Biochemist: The target is a putative pre-16S rRNA nuclease from the Parcubacteria group, and its site poses a mixed problem. Exposed aromatic and other apolar side chains lie close to acids, lysines and open backbone. A binder has to cover the grease without stranding a charge there, and still satisfy the polar groups around it. Here are the two chains.

Target: MKLLAIDWGEKRLGLAISQDEKWAFPWKVLEITGLTKAIEAISEIIEAEKIETLVIGLPIGLNGKDTEQTSRIREIVADLRNVLEVPVETVDERLTSEAAEKLNLESGKTKGPTDAVAAAQILETFLQQKNS

Starting binder, a small protein built largely of strands: QTYLGIVEEGDNVIITIMDDEQKVIFQLPKENVKIDKDGDGVTIYLDGDGDKFEGYMKYDKDPNMFSISSEDAKELLDILKKSGQNVFTRTLQ

Predicted structure:
């Protein structure tokens, strides 16, 4: 199964891809010029790369409550589900942030993740949940 | 099987190396790396002409992802540890 994950930022989309459901690779970063253009770009990628599932990170607050950003991403997910022919799944980003913090502490040399790296963490979390 | 991913992000290049044992991601300034594509392979030059890695084989329809040997991956990792900033490491043992 070929999967695409998105870290949906304010200025950029971080993209990650998995060819075989084992590993997630940071793949691309797209500039956001508008929601309609972003959805069109995603649709084109899904068709060109034959993506079978789209995964979106949900930035849920640490207290388990939606923030303004969470609500905005949920609306985007709803729009994507209405337009796209593939399943749109979500991942709680609290799970990805916690994993990234542990890895940063072990390495001792890392900055925070880039947009594409963040998308790969989202996809990796989805794959771990799916394969467990 | 070992995979190599290459992403350009702003003024940086992000290089991912991953196999069954680890996933490592490095970030390098774009000016410190030169990437030449030749047929179905790629050559990566780091820190000028002194350090060089050649990768061959692409995944179909993805110009930024490669399948490489374990030996090539070890060579590239050694070079990246000297030249790049490690931004992610995950080890499965």
């Amino acid at each position: 199964m070929k999967l695409l994950a998105i870290d949906w930022g304010e200025k950029r989309l971080g993209l990650a891809i998995s060819q075989d459901e084992k590993w997630a690779f940071p793949w691309k970063v797209l500039e956001i010029t508008g929601l309609t253009k972003a959805i069109e770009a995603i649709s084109e990628i899904i068709e060109a790369e034959k993506i079978e599932t789209l995964v979106i990170g949900l930035p849920i607050g640490l207290n388990g409550k939606d923030t303004e950003q969470t609500s905005r991403i949920r609306e985007i997910v709803a729009d994507l589900r209405n337009v796209l022919e593939v399943p749109v799944e979500t991942v709680d980003e609290r799970l990805t942030s916690e994993a990234a913090e542990k890895l940063n502490l072990e390495s001792g040399k890392t900055k925070g993740p880039t947009d594409a790296v963040a998308a790969a963490q989202i996809l990796e979390t989805f794959l771990q949940q799916k394969n467990s | 099987q070992t995979y190599l991913g290459i992403v350009e992000e702003g003024d940086n290049v992000i290089i991912t190396i991953m196999d069954d044992e680890q996933k490592v991601i490095f970030q390098l300034p774009k000016e410190n790396v030169k990437i030449d594509k030749d047929g179905d392979g790629v050559t990566i030059y780091l820190d000028g002409d002194g350090d060089k890695f050649e990768g061959y084989m692409k995944y179909d329809k993805d110009p930024n992802m490669f399948s490489i040997s374990s030996e090539d991956a070890k060579e590239l990792l050694d070079i990246l540890k000297k030249s790049g900033q490690n931004v992610f490491t995950r080890t499965l043992q």

Structural biologist: Everything we say about binding here, structures and outcomes alike, comes from computed predictions, not measurements. In the starting model, the binder's V7, M18, I25 and M65 cover the target's W23, F25, P26 and W27. The binder's E9 hydrogen-bonds near the target's T114 and D115, while its K23 and R90 pair with the target's E124. This starting design is our first reference.

Biochemist: Take E9 on the binder's first strand. It packs on the target's V29 and T114, and hydrogen-bonds to T114 and to the backbone of D115, though D115 is also a like charge close by. What is the impact of E9L on predicted binding strength?

Structural biologist: Predicted binding strength decreases, so the reference stays as it is. L9 has no reliably placed side chain in the model. The likely reason is polarity: leucine cannot replace the glutamate's side-chain hydrogen bonds.

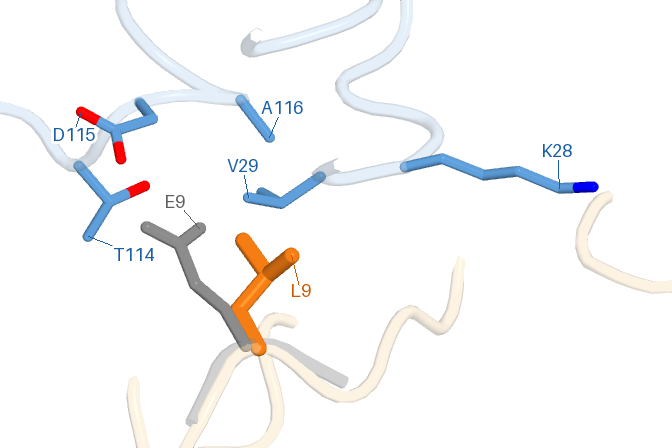
E9L, with the old side chain in gray, the new one in orange and the target's K28, V29, T114, D115 and A116 in blue, the mutant laid onto the earlier design's pose. Throughout, dashed lines are the polar contacts of just the one model drawn; the description keeps to bonds found in a majority of the models.

Biochemist: Now a triple mutant: N64Q, F88M and L92R. N64, on strand 7, only grazes the target's W27. F88, on strand 8, packs on the target's L103 and Q121, and L92, in the loop after it, packs on W23. Claim: this mutant and the reference are predicted to bind equally well. True or false?

Structural biologist: False; the mutant is predicted to bind better, and all three changes carry forward. Q64 still only grazes W27, M88 keeps Q121 but not L103, and R92 stays on W23 despite its like charge near the target's K22. Elsewhere, the binder's T16 lets go of F25. These contacts don't explain the gain, and nothing here separates the three changes.

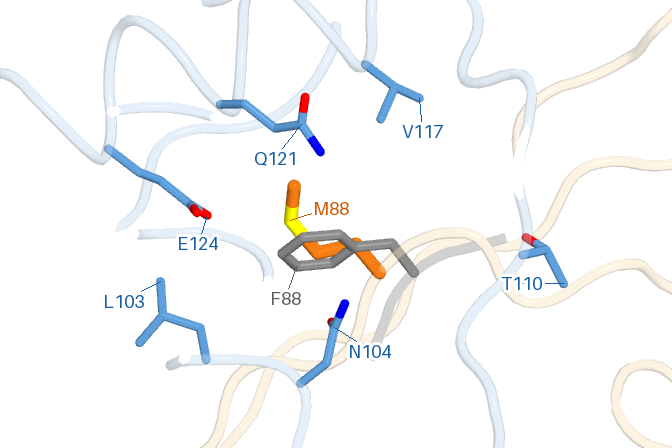
F88M, shown with the target's L103, N104, T110, V117, Q121 and E124.

Biochemist: M65 is on strand 7, packed on the target's F25. If M65R were built, would you expect it to beat the reference?

Structural biologist: Probably not; it is predicted to fall short, and the reference is unchanged. R65 hydrogen-bonds to the target's Q19 but gives up F25, while the binder's M88 picks up L103. I infer that a polar contact is a poor trade for an apolar one against that phenylalanine.

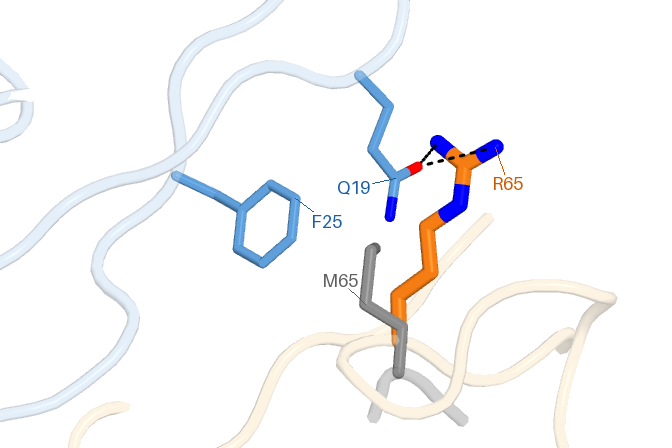
M65R, shown with the target's Q19 and F25.

Biochemist: K23, on strand 3, packs on the target's W23, hydrogen-bonds to the backbone of A24 and forms a salt bridge with E124. Can you tell me whether K23M improves the predicted affinity?

Structural biologist: Yes, predicted affinity improves, and M23 joins the reference. It packs on W23, A24 and F25, and the binder's I14 now reaches V117. The salt bridge from position 23 is gone, but the binder's R90 still pairs with E124. A neutral side chain seems to suit this spot, perhaps because lysine's charge is costly to hold against an aromatic surface.

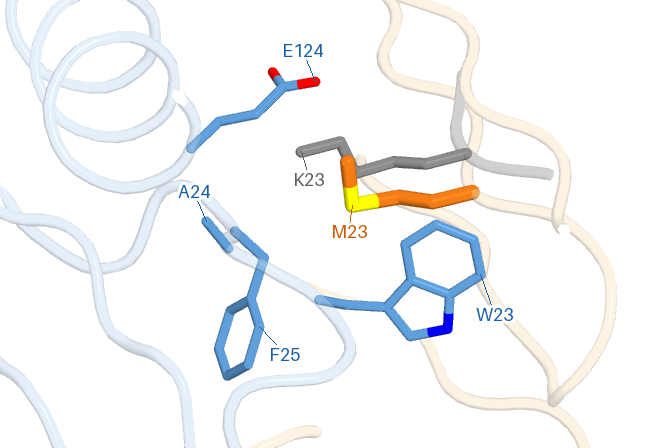
K23M, shown with the target's W23, A24, F25 and E124.

Biochemist: Next, D62S, Q85Y and R90L together. D62, in a loop, grazes the target's Q19. Q85, on strand 8, now packs on K109. R90, on the same strand, packs on W23 and E124 and holds the salt bridge with E124. What happens to predicted binding strength?

Structural biologist: It decreases, so none of the three is kept. L90 still packs on W23 and E124, but without the salt bridge. S62 grazes Q19 as before, and Y85 only brushes K109. The binder's N12 and Q27 gain contacts around T114, G112 and P113, while V7 loses P26 and K28, and M23 loses F25. The lost charge pairing may contribute, but the three changes can't be told apart.

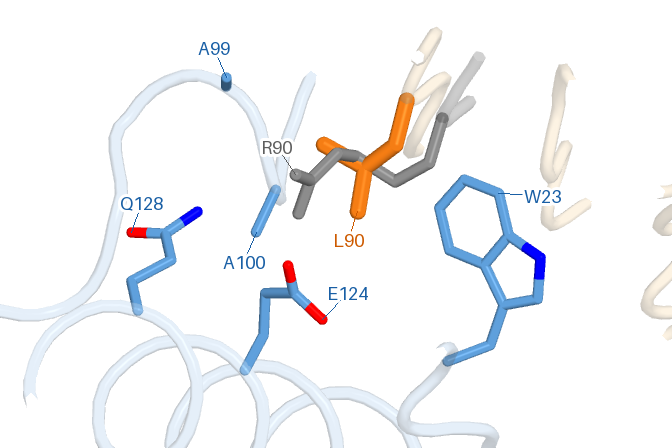
R90L, shown with the target's W23, A99, A100, E124 and Q128.

Biochemist: Another triple: M18L, Q64I and M88F. M18, on strand 2, packs on the target's W23 and F25. Q64 now hydrogen-bonds to E49, and M88 packs on E124. Would this mutant be predicted to bind about as well as the reference, true or false?

Structural biologist: False; it is predicted to bind far worse, and the reference stands. L18 keeps W23 but loses F25. I64 packs on I17, F25 and W27, at the price of the hydrogen bond to E49. F88 merely grazes Q121. The binder's T16 gains F25, but V7 loses P26, I14 loses V117, and D19 loses its backbone hydrogen bond to W23. More grease at position 64 doesn't rescue the set, though no single change can be blamed.

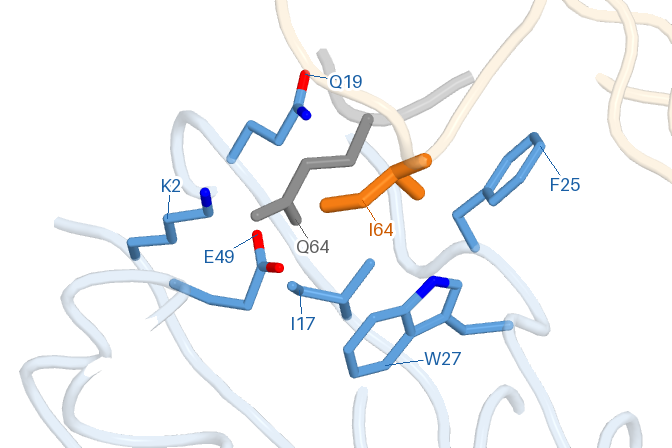
Q64I, shown with the target's K2, I17, Q19, F25, W27 and E49.

Biochemist: Then position 18 alone. M18 lies on W23 and F25, both aromatic. Suppose M18W were built: would it be expected to outdo the reference?

Structural biologist: Probably not; the prediction has it falling short, and M18 remains. W18 still packs on both aromatics. Around it, the binder's V7 loses K28, M23 loses A24, and P63 loses its backbone hydrogen bond to Q19, despite new contacts from N12, D20 and Q27. Tryptophan's bulk may be more than this spot accommodates well.

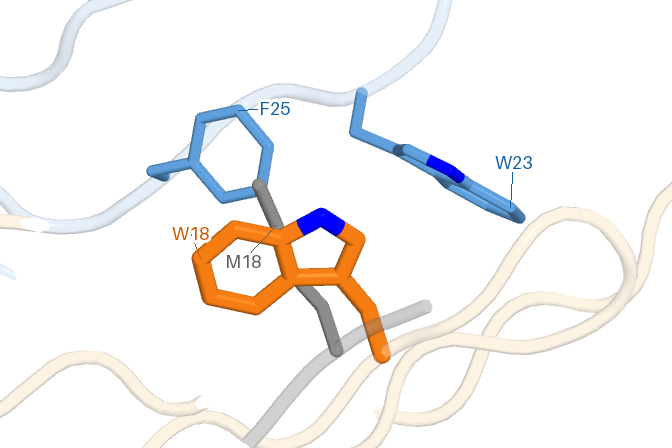
M18W, shown with the target's W23 and F25.

Biochemist: G84 sits in a loop and barely meets the target's K109. Does G84D improve the predicted affinity?

Structural biologist: No, predicted affinity drops, and G84 stays in the reference. D84 makes no steady contact with the target, so any attraction between the aspartate and that lysine doesn't show up. The contacts leave the drop unexplained.

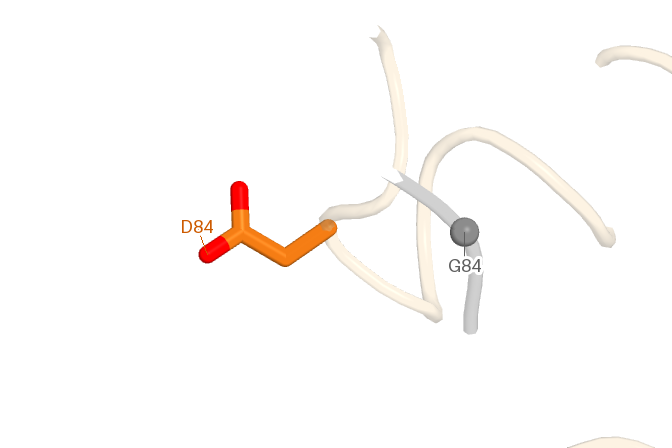
G84D, with the old binder laid onto the new pose and no target residue close enough to be drawn.

Biochemist: I25 is on strand 3, packed on the target's P26. How does I25D affect predicted binding strength?

Structural biologist: It decreases sharply, and I25 is retained. D25 packs on V117 instead of P26. The binder's R90 loses W23 but hydrogen-bonds to the backbone of A24, and M88 gains V117. Meanwhile P63 loses its backbone hydrogen bond to Q19, and Q64 loses E49. The likely trouble is a negative charge set among apolar side chains.

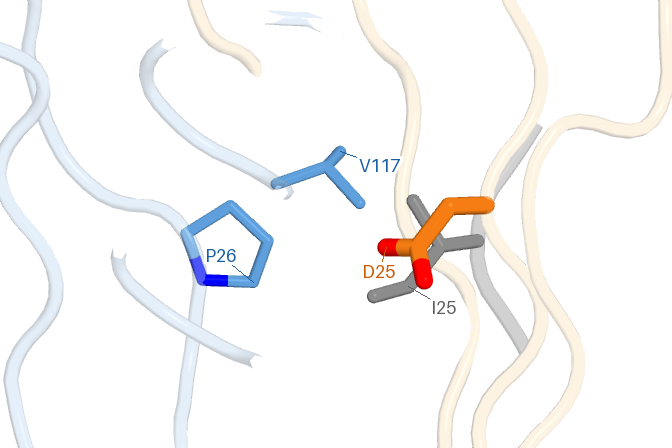
I25D, shown with the target's P26 and V117.

Biochemist: Consider V7E, Q64L and R90Y in one mutant. V7, on strand 1, packs on the target's P26, W27 and K28. Q64 hydrogen-bonds to E49, and R90 packs on W23 and E124 with its salt bridge. Claim: predicted binding matches the reference. True or false?

Structural biologist: False; predicted binding is far worse, and the reference doesn't move. None of the three new side chains can be placed with confidence. The mutant puts an acid where an apolar valine was and removes the arginine's charge; either could hurt, but the combination doesn't say which matters more.

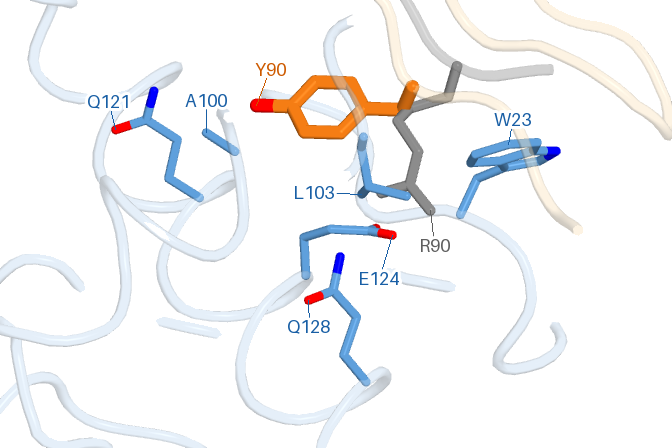
R90Y, shown with the target's W23, A100, L103, Q121, E124 and Q128.

Biochemist: Back to M65 on F25, this time with another apolar side chain. If M65I were made, would it be likely to surpass the reference?

Structural biologist: Probably not; it is predicted to fall far short, so M65 stays. I65 still packs on F25. But the binder's P63 loses both its backbone hydrogen bond to Q19 and its packing there, and Q64 loses its hydrogen bond to E49. Apolar character alone is evidently not enough; isoleucine's different shape may disturb the neighbours.

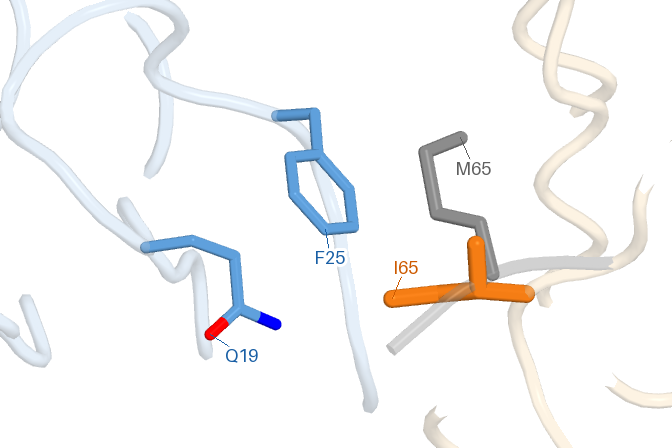
M65I, shown with the target's Q19 and F25.

Biochemist: P63 itself, in the loop before strand 7, packs on the target's Q19 and hydrogen-bonds to it through its backbone. Is the predicted affinity improved by P63E?

Structural biologist: Yes, predicted affinity improves, and E63 enters the reference. E63 only skims Q19 and F25, so its own contacts are weaker than the proline's. The neighbouring Q64 gains a hydrogen bond to the target's K2, while the binder's V87 loses V117. That new polar contact may help, but the evidence for it is indirect.

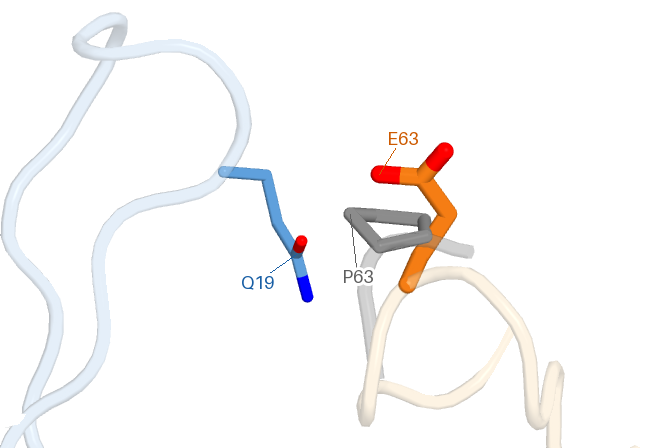
P63E, shown with the target's Q19.

Biochemist: V87, on strand 8, now only grazes the target's L103 and V117. What would V87D do to predicted binding strength?

Structural biologist: It lowers it by a large margin, and V87 is kept. D87 has no steady contact with the target. The binder's Q64 loses K2 and W27, though T16 gains F25 and E63 gains a backbone hydrogen bond to Q19. A charge facing an apolar patch is a plausible cause, even where the original contact is light.

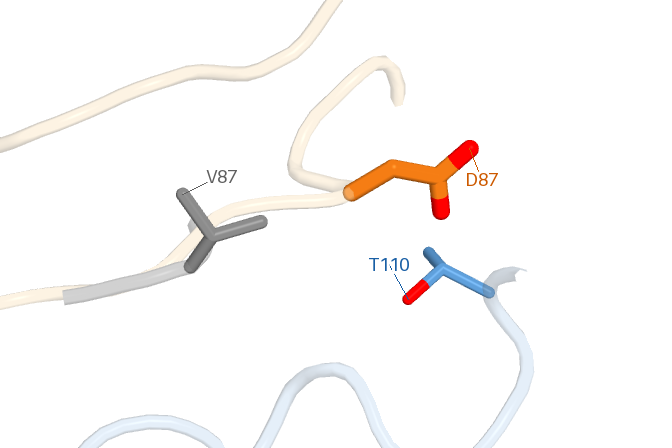
V87D, with the old binder laid onto the new pose and the target's T110 drawn.

Biochemist: M23 currently packs on W23, A24 and F25. Claim: the M23S mutant and the reference are predicted to bind about equally. True or false?

Structural biologist: True, about equally, so there is no case for replacing the reference, and M23 stays. S23 keeps only W23. Elsewhere the binder's V7 loses K28 and Q64 loses W27, while V87 gains V117 and M88 gains A120 and E124. Those gains may offset the losses. Position 23 appears to tolerate a small neutral side chain as well as a larger apolar one.

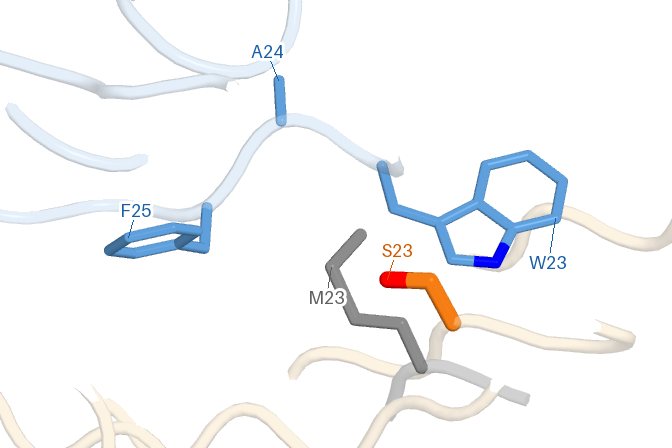
M23S, shown with the target's W23, A24 and F25.

Biochemist: Three together again: Y59F, M65E and R92M. Y59, on strand 6, grazes the target's W27; M65 packs on F25, and R92 on W23. Would you expect this mutant to beat the reference?

Structural biologist: Probably not; it is predicted to fall far short, and all three original residues stay. F59 loses its light contact, E65 still packs on F25, and M92 packs on K22 and W23. The binder's D20 gains a salt bridge with K22 and V87 gains V117, but Q64 loses K2. An acid against F25 is a reasonable suspect, though the grouping prevents a firm assignment.

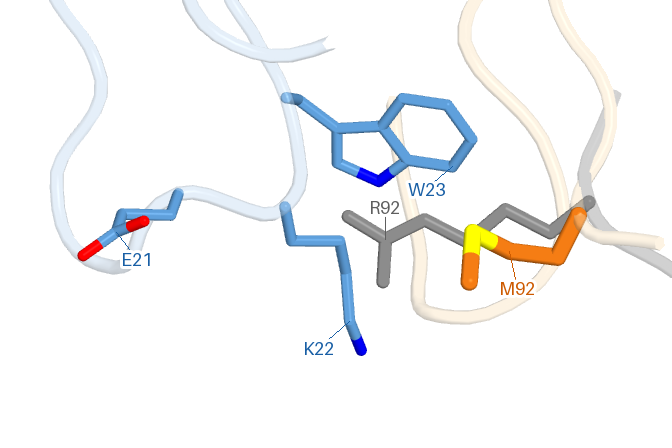
R92M, shown with the target's E21, K22 and W23.

Biochemist: D19, on strand 2, meets the target through its backbone, with a hydrogen bond to W23. Would D19F raise the predicted affinity?

Structural biologist: No, predicted affinity drops steeply, and D19 stays. F19 makes no steady contact, and the backbone hydrogen bond disappears. The binder's M18 also loses F25, and Q64 loses K2. The new ring finds no apolar partner on the target, so its bulk may simply disturb this edge of the interface.

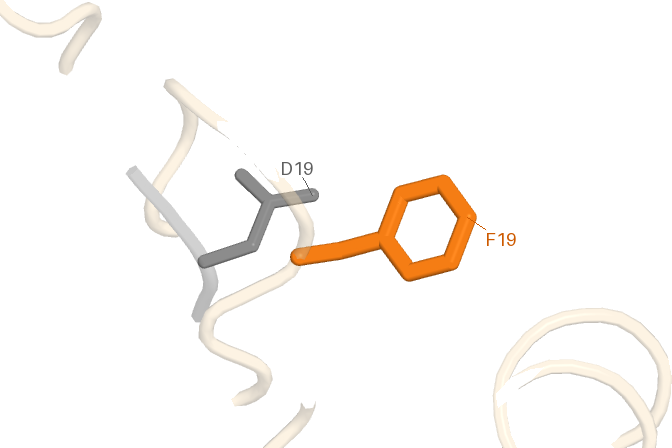
D19F, with no target residue close enough to be drawn.

Biochemist: E9 now packs on V29, T114 and D115, and hydrogen-bonds to T114 and to the backbone of D115 and A116. E9Q would remove the like charge near D115 and keep the length. What is its impact on predicted binding strength?

Structural biologist: A large decrease, so E9 remains. Q9 packs on the same residues and hydrogen-bonds to D115, both side chain and backbone, but loses T114 and the backbone of A116. E63 gains a backbone hydrogen bond to Q19, which evidently doesn't compensate. The glutamate's charge seems to suit this polar pocket better than a neutral amide does, even with D115 nearby.

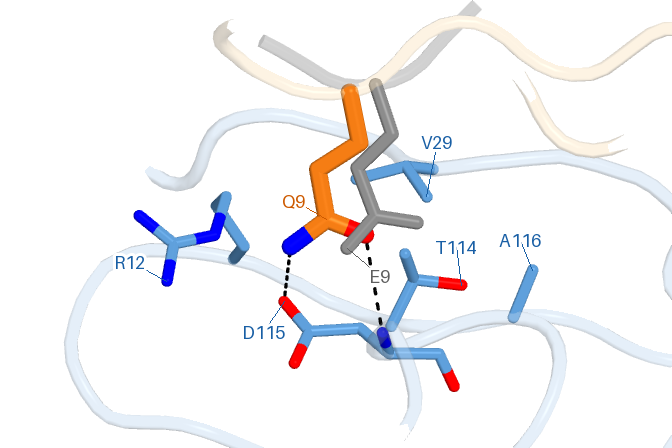
E9Q, shown with the target's R12, V29, T114, D115 and A116.

Biochemist: Now I6L, M18K and M88F. I6, on strand 1, grazes W27; M18 packs on W23 and F25; M88 lightly touches L103, V117, Q121 and E124. True or false: this mutant is predicted to equal the reference?

Structural biologist: False; it is predicted to bind worse, and the reference holds. L6 loses its light contact, K18 still packs on both aromatics, and F88 packs on L103. E63 gains a backbone hydrogen bond to Q19, but Q64 loses K2. A lysine charge among aromatic side chains may be part of the cost, but the changes came together.

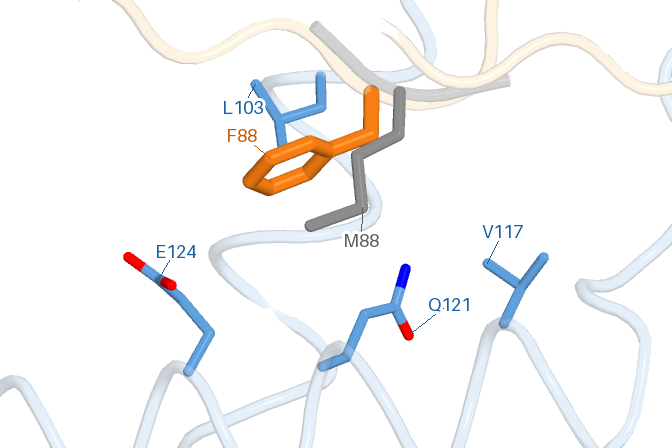
M88F, shown with the target's L103, V117, Q121 and E124.

Biochemist: And E9N, V87A and R92N combined? E9 has the contacts we just described, V87 grazes L103 and V117, and R92 packs on W23. Would the mutant be likely to come out ahead?

Structural biologist: Probably not; it is predicted to fall far behind, and the reference is unchanged. N9 keeps only V29, A87 has no steady contact, and N92 still packs on W23. The binder's T16 gains F25 and P26, and E63 gains its backbone hydrogen bond to Q19, but Q64 loses W27 and E49. Asparagine is probably too short to replace the glutamate's hydrogen bonds, though it may not account for the whole loss.

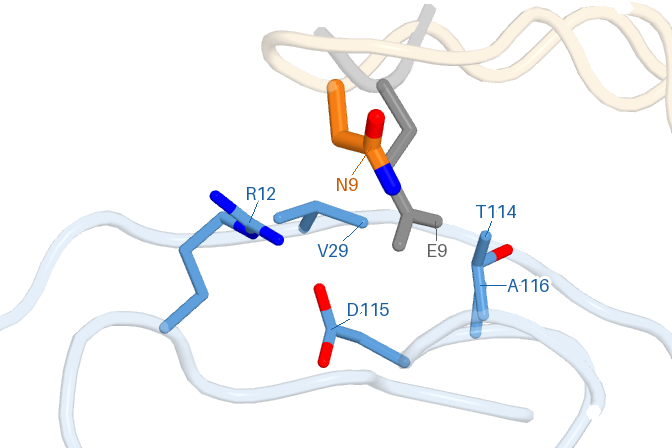
E9N, shown with the target's R12, V29, T114, D115 and A116.

Biochemist: Which design is best overall, then?

Structural biologist: The reference as it now stands: the start plus K23M, P63E, N64Q, F88M and L92R. It is predicted to bind far better than the starting design.

Final binder: QTYLGIVEEGDNVIITIMDDEQMVIFQLPKENVKIDKDGDGVTIYLDGDGDKFEGYMKYDKDEQMFSISSEDAKELLDILKKSGQNVMTRTRQ

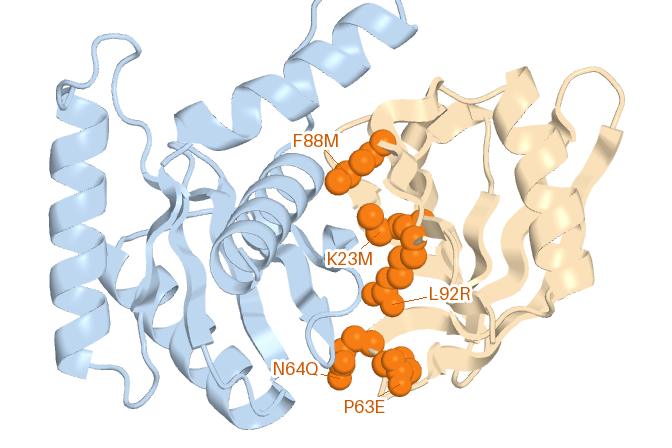
The whole final complex, with the target in pale blue, the binder in pale orange and the side chains that differ from the start as orange spheres.

Biochemist: So what does this target want from a binder?

Structural biologist: The predictions favor an apolar centre with a few well-placed polar contacts. On the binder, V7 and I25 cover the target's P26, with V7 also on W27, and both positions call for apolar side chains. An acid at 25 is costly by itself; at 7 it was tried only alongside other changes. M18 and M65 serve W23 and F25, and methionine is favored at both. Tryptophan at 18, and arginine or isoleucine at 65, each do worse alone, so neither size nor greasiness is a sufficient guide.

Biochemist: And the polar positions?

Structural biologist: Keep glutamate at 9: leucine and glutamine each lose out there, and asparagine does so in company. Keep D19, whose backbone meets W23. R90 pairs with the target's E124, and both mutants lacking it do worse, though always with other changes. Q64 can reach K2 and E49, so a polar side chain looks sensible, with similar doubt. At 23, avoid assuming that a salt bridge is needed: methionine beats lysine, and serine matches methionine.

Biochemist: What about the edges?

Structural biologist: Glutamate is favored over proline at 63, glycine over aspartate at 84, and valine over aspartate at 87. Methionine at 88 and arginine at 92 belong to the best design, but their separate worth is unresolved. Above all, avoid putting acids against the apolar surface, and don't judge a change by its own contacts alone; several mutants keep theirs and are still predicted to bind worse.